# Fitting a minibinder to a sigma-70 region 4 domain

The surface this binder covers is made of loops, a helix near the target's C-terminus and a small patch near its N-terminus, with several lysines and arginines among them. The target is an RNA polymerase sigma-70 region 4 domain-containing protein from Oscillatoriales, and the 91-residue minibinder meets it with two helices.

Target sequence: MAVLNLQYLIDIQEGLGFAEQLVFSNTGQSLSDIQRAVLQKSWQGQRKTYDHIAQELGYSASYIKQTVAPKLWKLFSEALGEKVSKTNFRSVLERRQVNQE

Starting binder: MKELEKLAKSIFKVAQELNDPLEPLDDLYEEVDRIDKEKGIDLTFEKAVVQEIFNFLYTPLRQVYFMLGMVEKKIAKEKAKEEALKKLGLL

This is the structural model for those sequences.
């Protein structure tokens, strides 16, 4: 199928910049430092758990799982008018990037 | 035009259904990782299997989202063409 040649966003920084710009242009809000860090860690090629992300950032797993991450995905969901979560956010953003071109 | 919008709606529903099992798989991966680390029970193989299943199911989700984007781009193009014709008095 033609879609089998899909490419990931090649540069994590470019992908993060696109994501932040998309949220800001739709909501007027910017990501907090901790939200940006969670997004960046969630974007990496190997799968990280919220427990790993919390450990790397120096926060409790409960804080990341129950407060930071849900607010992050809710912000994206509101900005884009569709459900965004840890499992689909890269695919949703990749699709939005295709629509801009 | 209505046909493309109906198609996009159907594709979006498929994307939601493909993502539905990924969420509990990600939760399962978190739980296996937690037990491995906190209880000292070696679950290296189980964790690898869950990760591999997730990666396998993730590929079609990406494909469906990309296809949805392509259809949405066609809808936007048709709306822009229709708007241009209306502005020129041709519709």
């Amino acid at each position: 199928m033609a879609v089998l040649n899909l490419q990931y966003l090649i540069d994590i920084q470019e992908g993060l910049g696109f994501a932040e710009q998309l949220v800001f242009s739709n909501t007027g809000q910017s990501l907090s430092d901790i939200q940006r860090a969670v997004l960046q860690k969630s974007w990496q090629g190997q799968r990280k758990t919220y427990d790993h992300i919390a450990q790397e950032l120096g926060y409790s797993a409960s804080y990341i799982k129950q407060t930071v991450a849900p607010k992050l995905w809710k912000l994206f969901s509101e900005a884009l008018g569709e459900k965004v979560s840890k499992t689909n956010f890269r695919s949703v953003l990749e699709r939005r990037q295709v629509n801009q071109e | 035009m209505k046909e493309l919008e109906k198609l996009a709606k159907s594709i979006f529903k498929v994307a939601q259904e493909l993502n539905d099992p990924l969420e509990p798989l990600d939760d399962l991966y978190e739980e296996v990782d937690r037990i491995d680390k906190e209880k000292g029970i070696d679950l290296t193989f189980e964790k690898a299997v869950v990760q591999e299943i997730f990666n396998f199911l993730y590929t079609p989700l990406r494909q469906v989202y990309f296809m949805l984007g392509m259809v949405e781009k066609k809808i936007a193009k048709e709306k822009a063409k229709e708007e241009a014709l209306k502005k020129l008095g041709l519709l």

All structures and outcomes here are computed, with each substitution's effect inferred from a predicted complex and never measured. Each binder mutant is built from, and compared with, the best design so far, called the baseline.

## The two binder helices

What is the expected effect of Glu30Arg with Phe66Val? Binding is expected to fall sharply, and the mutant cannot be placed reliably. In the baseline, Glu30 on the first helix pairs with the target's Lys86, while Phe66 on the second covers the target's Val3, Leu6 and Val98. Arginine may repel that lysine, and valine may be too small for the hydrophobic patch.

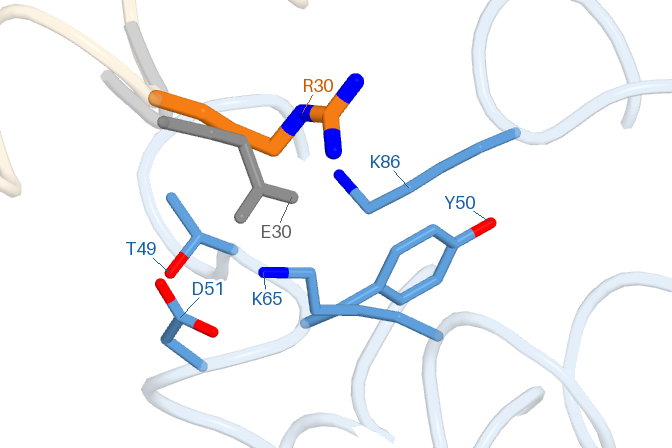
Glu30Arg beside the target's Thr49, Tyr50, Asp51 and Lys86, with the old side chain gray, the new one orange and target residues blue. These views use one predicted model apiece and draw its polar contacts as dashes; the text goes by what most predictions agree on, which may be fewer bonds.

Would swapping in Tyr29Phe, Phe54Gly and Leu68Pro improve the design? No, the prediction is a severe setback, with no dependable binding position. The original side chains rest against the target's Thr49, its Arg47 and Thr87, and its Arg95, respectively. Glycine removes a whole ring, and both glycine and proline could destabilize the second helix.

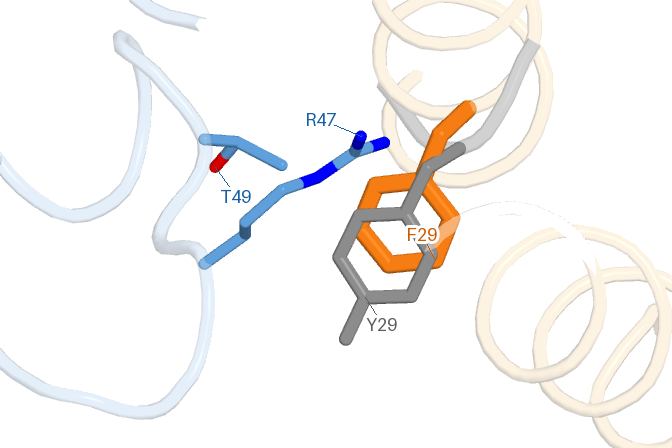
Tyr29Phe near the target's Arg47 and Thr49.

## The target's Lys83–Asn88 loop

Are Asn19Arg and Glu23Tyr predicted to strengthen or weaken binding? They are predicted to weaken it. The binder's Asn19 had hydrogen-bonded to the target's Thr87, and its Glu23 had held the target's Lys83 and Ser85. The binder now sits differently: Arg19 pairs with the target's Glu94 but approaches its positive Arg90, and Tyr23 makes only glancing contact.

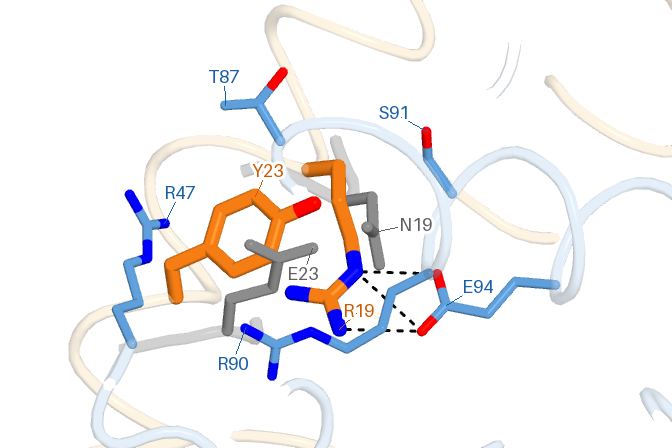
Asn19Arg and Glu23Tyr near the target's Thr87, Arg90 and Glu94, with the old binder overlaid on the new pose.

Should Asn19Gln, Glu23Trp and Gly69His be considered a gain in binding? No, a heavy loss is predicted, and the arrangement becomes uncertain. Tryptophan cannot reproduce Glu23's salt bridge to the target's Lys83, glutamine may overreach its Thr87, and histidine adds bulk near its Arg95 and Asn99.

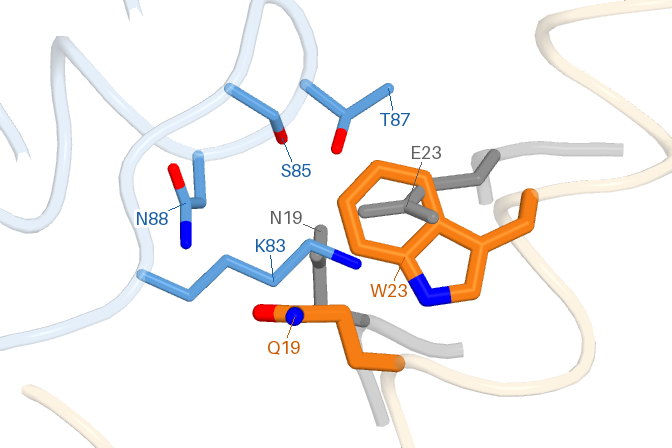
Glu23Trp and Asn19Gln overlaid on the baseline pose, by the target's Lys83, Ser85, Thr87 and Asn88.

## The target's C-terminal helix and its surroundings

Do Gln51Glu and Glu72Arg improve complementarity? No, modelled binding is much worse, with no trustworthy fit. The binder's Gln51 only brushes the target's Arg47, but its Glu72 forms a salt bridge with the target's Arg95 and a hydrogen bond with Asn99. Putting arginine opposite arginine is the likelier problem.

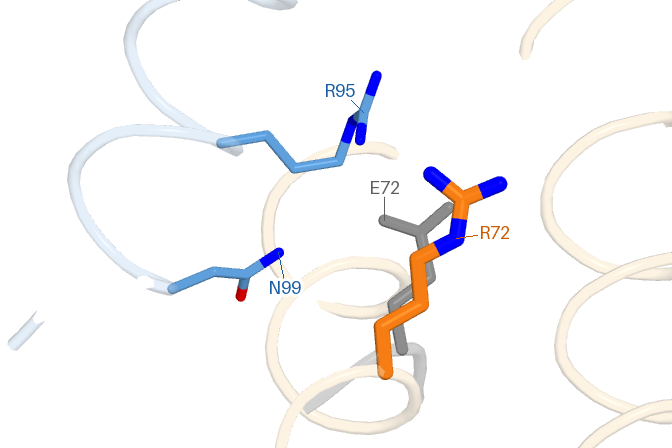
Glu72Arg beside the target's Arg95 and Asn99.

What should we expect from Tyr65Glu with Glu72Met? Binding is expected to drop steeply, and the complex is left unresolved. The binder's Tyr65 hydrogen-bonds to the target's Asn88 and lies across Ser91, Val92 and Arg95. Glutamate lacks that broad ring, and methionine offers Arg95 no opposite charge.

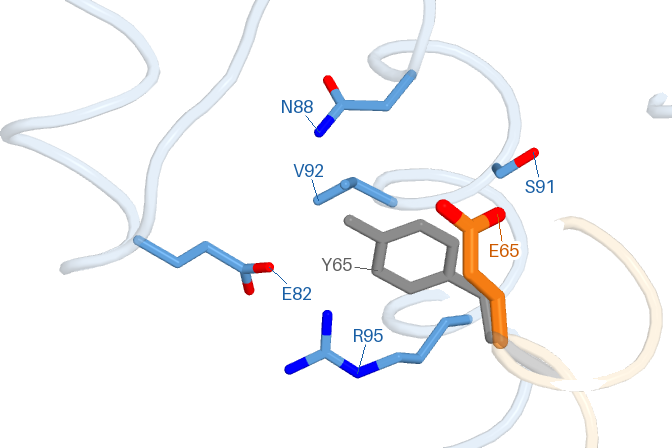
Tyr65Glu overlaid on the baseline pose, among the target's Asn88, Ser91, Val92 and Arg95.

Would trading the baseline for Arg62Lys and Lys73Arg be an improvement? Yes, the prediction improves, and this mutant becomes the baseline. Binder position 73 shifts from the target's Glu101 to its Val98 and Asn99, hydrogen-bonding to the latter, and the binder's Asn19 gains a bond to the target's Ser85. Position 62, however, loses its salt bridge to the target's Glu94, and the binder's Tyr58 loses its bond to Ser91. Arginine's broad, hydrogen-bonding tip may suit the helix end, though neither substitution is tested alone.

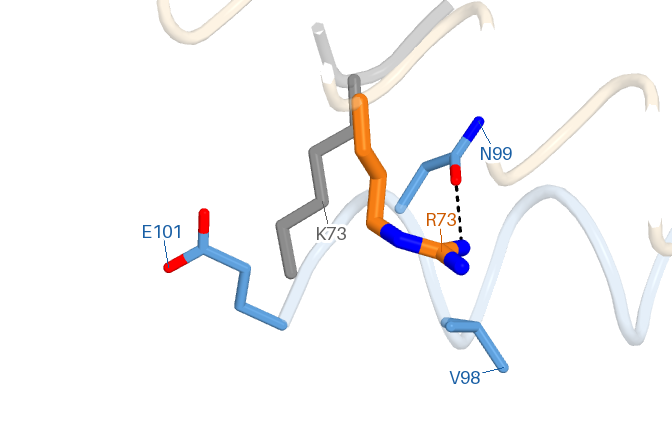
Lys73Arg near the target's Val98, Asn99 and Glu101.

Do Phe54Ser and Gly69His strengthen or weaken predicted binding? They weaken it greatly, leaving no convincing placement. Serine gives up the ring that meets the target's Thr87, and histidine may crowd its Arg95 and Asn99.

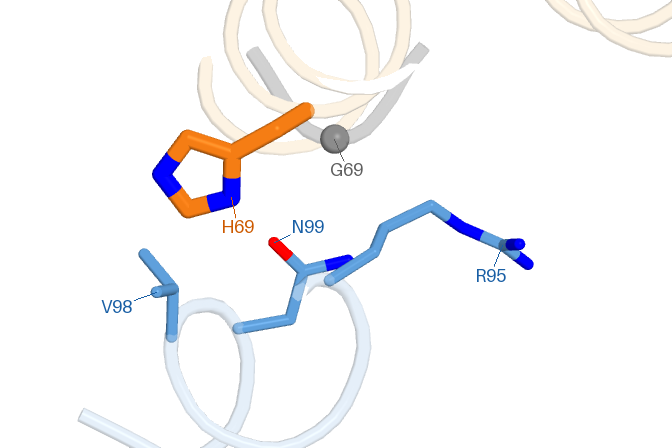
Gly69His overlaid on the baseline pose, near the target's Arg95, Val98 and Asn99.

Is the Arg34Asn, Lys62Asn and Glu72Pro mutant a gain in binding? No, it is computed to lose a great deal, and its position is unclear. The binder's Arg34 and Lys62 only graze the target, so suspicion falls on proline, which removes the charge facing the target's Arg95 and may distort the binder's helix.

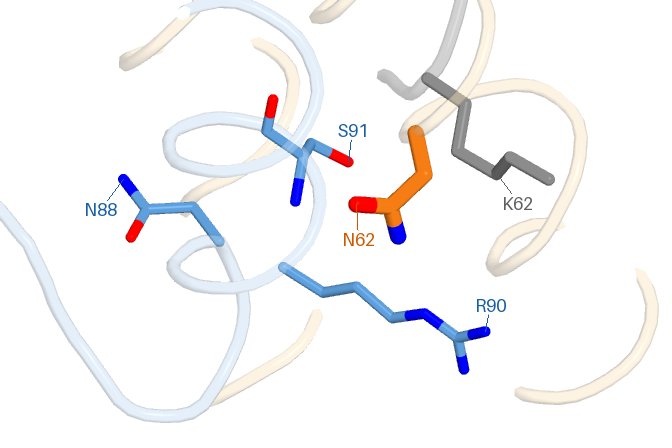
Lys62Asn overlaid on the baseline pose, near the target's Asn88, Arg90 and Ser91.

Is the fit better with Glu30Thr, Leu61His and Tyr65Phe? No, predicted binding is far worse. The binder's His61 gains a hydrogen bond to the target's Ser91, but Thr30 loses the target's Tyr50 and Lys86, and Phe65 loses its Asn88 and Val92. The binder's Arg73 also lets go of the helix end. These scattered losses may together outweigh the gains.

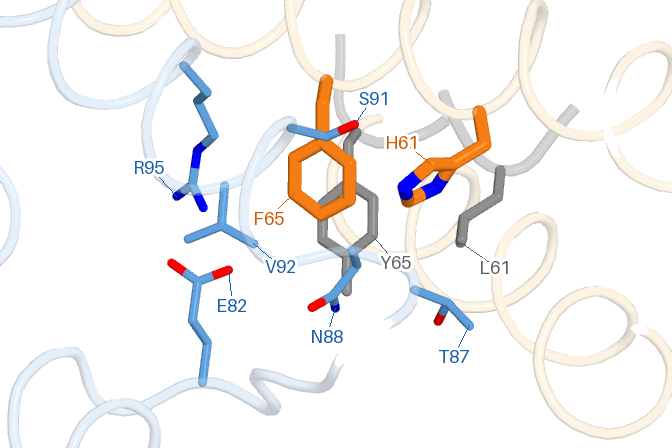
Tyr65Phe and Leu61His by the target's Asn88, Ser91, Val92 and Arg95.

How are Leu61Met and Tyr65His expected to affect binding? They are expected to enhance it, and both are carried forward. The binder's flexible Met61 settles against the target's Asn88, which leucine hardly reached. His65 gives up Asn88 but keeps a ring over the target's Ser91 and Val92 and hydrogen-bonds to Arg95, while the binder's Tyr58 regains Ser91. The two new residues may share the work tyrosine did.

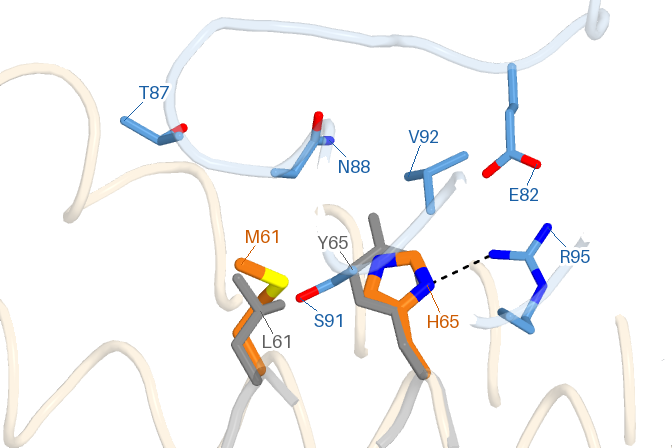
Tyr65His and Leu61Met by the target's Asn88, Ser91, Val92 and Arg95.

Would Leu22Ile with Glu72Lys make a better design? No, a major setback is predicted, without a well-defined complex. Isoleucine changes the shape presented to the target's Thr87, and lysine replaces the partner of the target's Arg95 with a probably repulsive charge.

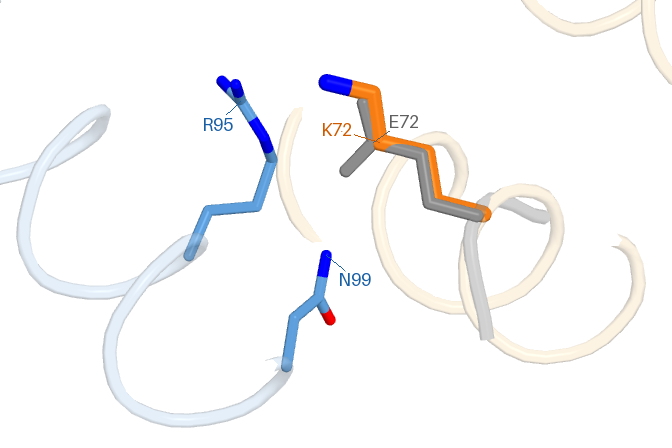
Glu72Lys overlaid on the baseline pose, beside the target's Arg95 and Asn99.

## The loops around the target's Arg47 and Lys86

Are Glu30Asp, Ile35Met and Phe54Asn predicted to tighten or loosen binding? They are predicted to loosen it. The binder's shorter Asp30 keeps the target's Thr49 but loses Tyr50, and position 35 makes no lasting contact either way. Asn54 abandons the target's Arg47 and Thr87, suggesting that a small polar group cannot stand in for the ring.

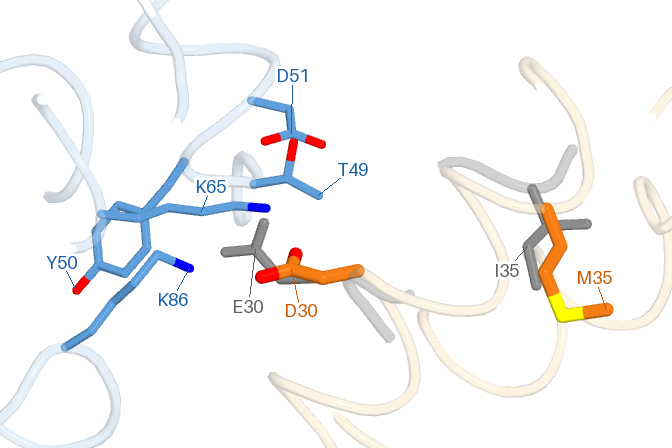
Glu30Asp and Ile35Met, shown with the target's Thr49, Tyr50, Asp51 and Lys86.

Do Leu22Pro and Phe54Ile count as a gain in binding? No, the predicted loss is large, and the binder cannot be positioned with confidence. Both original residues lean on the target's Thr87. Proline may kink the first helix, and isoleucine may not span the target's Arg47 and Thr87 as phenylalanine does.

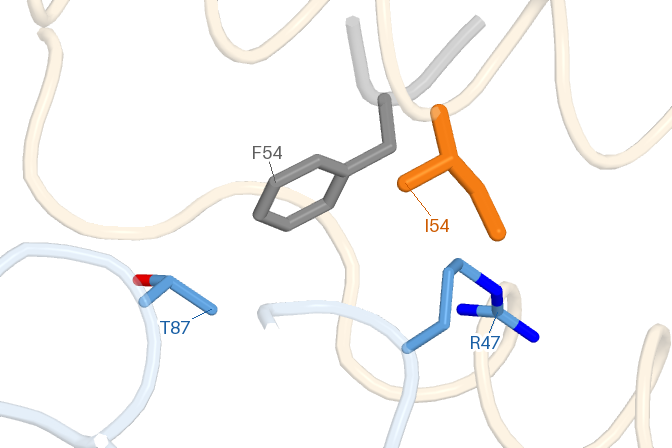
Phe54Ile near the target's Arg47 and Thr87.

Do Asn19Asp and Asp26Asn improve the match to the target? No, modelled binding worsens. The binder's Asp19 hydrogen-bonds to the target's Asn88 instead of Thr87. Asn26 still touches Thr87 but loses salt bridges to the target's Arg47 and Lys86. Since its shape is nearly unchanged, the missing charge is a plausible cause.

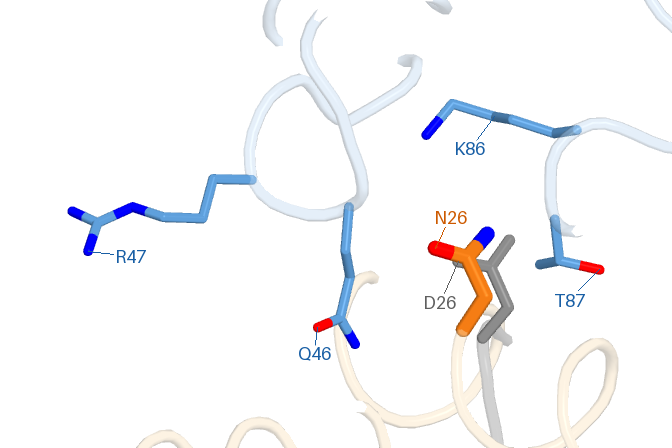
Asp26Asn among the target's Gln46, Arg47, Lys86 and Thr87.

What effect is expected from Phe12Gly, Glu30Ser and His65Tyr? Binding is expected to increase, making this mutant the baseline. The binder's restored Tyr65 trades a hydrogen bond to the target's Arg95 for one to Asn88. Ser30 keeps Thr49 and, despite losing Tyr50, removes a negative charge near the target's Asp51. Gly12 drops contact with the target's Glu82, perhaps making room for the binder's Gln16, which now bonds to the target's Lys83 backbone. The binder's Phe66 also reaches the target's Tyr8. No single substitution can take the credit.

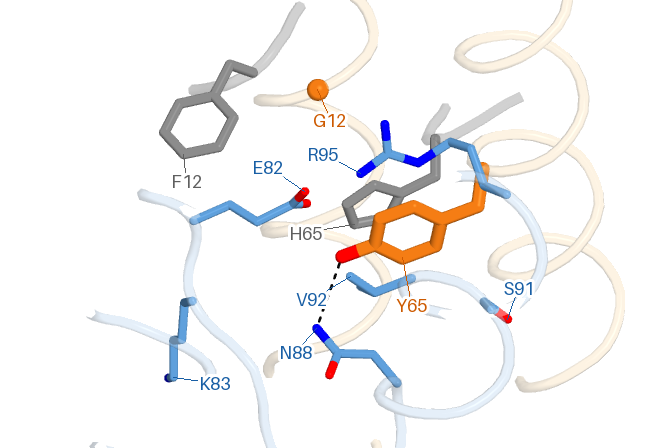
His65Tyr and Phe12Gly with the target's Glu82, Lys83, Asn88, Ser91 and Val92.

Would switching to Glu23Met, Gly69Ile and Arg73Lys help? No, it is a predicted setback. The binder's Met23 and Ile69 find new packing, against the target's Tyr50, Lys86 and Thr87 and its Arg95, respectively. But Met23 loses the polar links to the target's Lys83 and Ser85, and Lys73 loses the bond to Asn99. Extra packing apparently does not compensate.

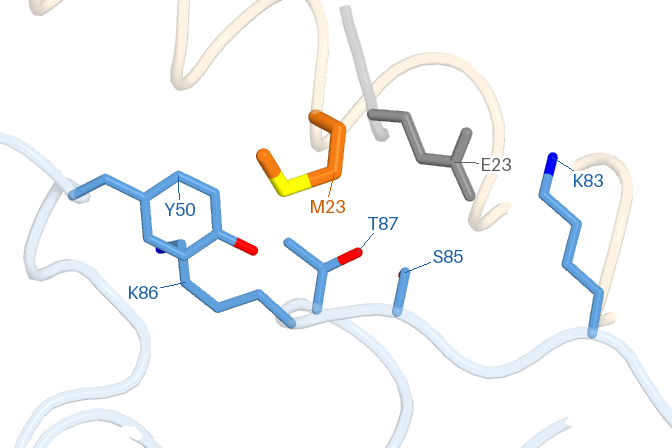
Glu23Met near the target's Tyr50, Lys83, Ser85, Lys86 and Thr87.

Will Glu23Arg and Asp26Tyr strengthen or weaken computed binding? They weaken it drastically, and no credible arrangement emerges. The binder loses the acids that pair with the target's Lys83, Arg47 and Lys86, and the added arginine probably repels this positive surface.

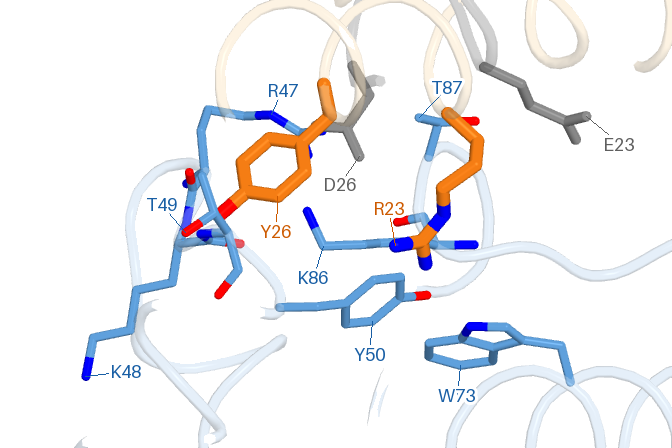
Asp26Tyr and Glu23Arg overlaid on the baseline pose, near the target's Arg47, Lys86 and Thr87.

## What the predictions favor against this target

The best design carries Phe12Gly, Glu30Ser, Leu61Met, Arg62Lys and Lys73Arg, with position 65 back to tyrosine. Its interface is confidently modelled, and it is predicted to bind far better than the starting design.

Final binder: MKELEKLAKSIGKVAQELNDPLEPLDDLYSEVDRIDKEKGIDLTFEKAVVQEIFNFLYTPMKQVYFMLGMVERKIAKEKAKEEALKKLGLL

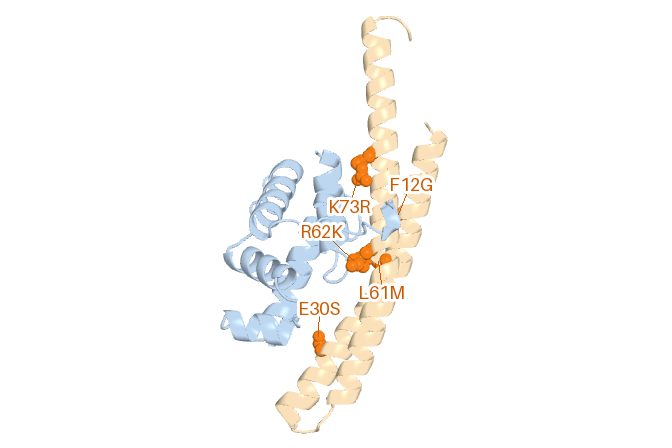
The final complex, with the target pale blue, the binder pale orange and side chains that differ from the start as orange spheres.

Because substitutions always come in groups, the preferences at single positions are inferences. The predictions favor acids facing the target's positive charges: binder Glu23 for Lys83, Asp26 for Arg47 and Lys86, and Glu72 for Arg95. Around the target's Thr87 and Asn88, they favor a hydrogen-bonding Asn19 and hydrophobic support from the binder's Leu22, Phe54 and Met61.

Along the target's C-terminal helix, they favor a polar ring, tyrosine or histidine, at binder position 65, and arginine at 73 to reach the target's Asn99. The binder's Phe66 covers the target's Leu6 and Tyr8, while a small serine suffices at binder position 30.

The changes to avoid in the binder appear to be neutralizing or reversing those three acids, replacing the ring at 54, adding bulk at 69 and putting proline in either contacting helix.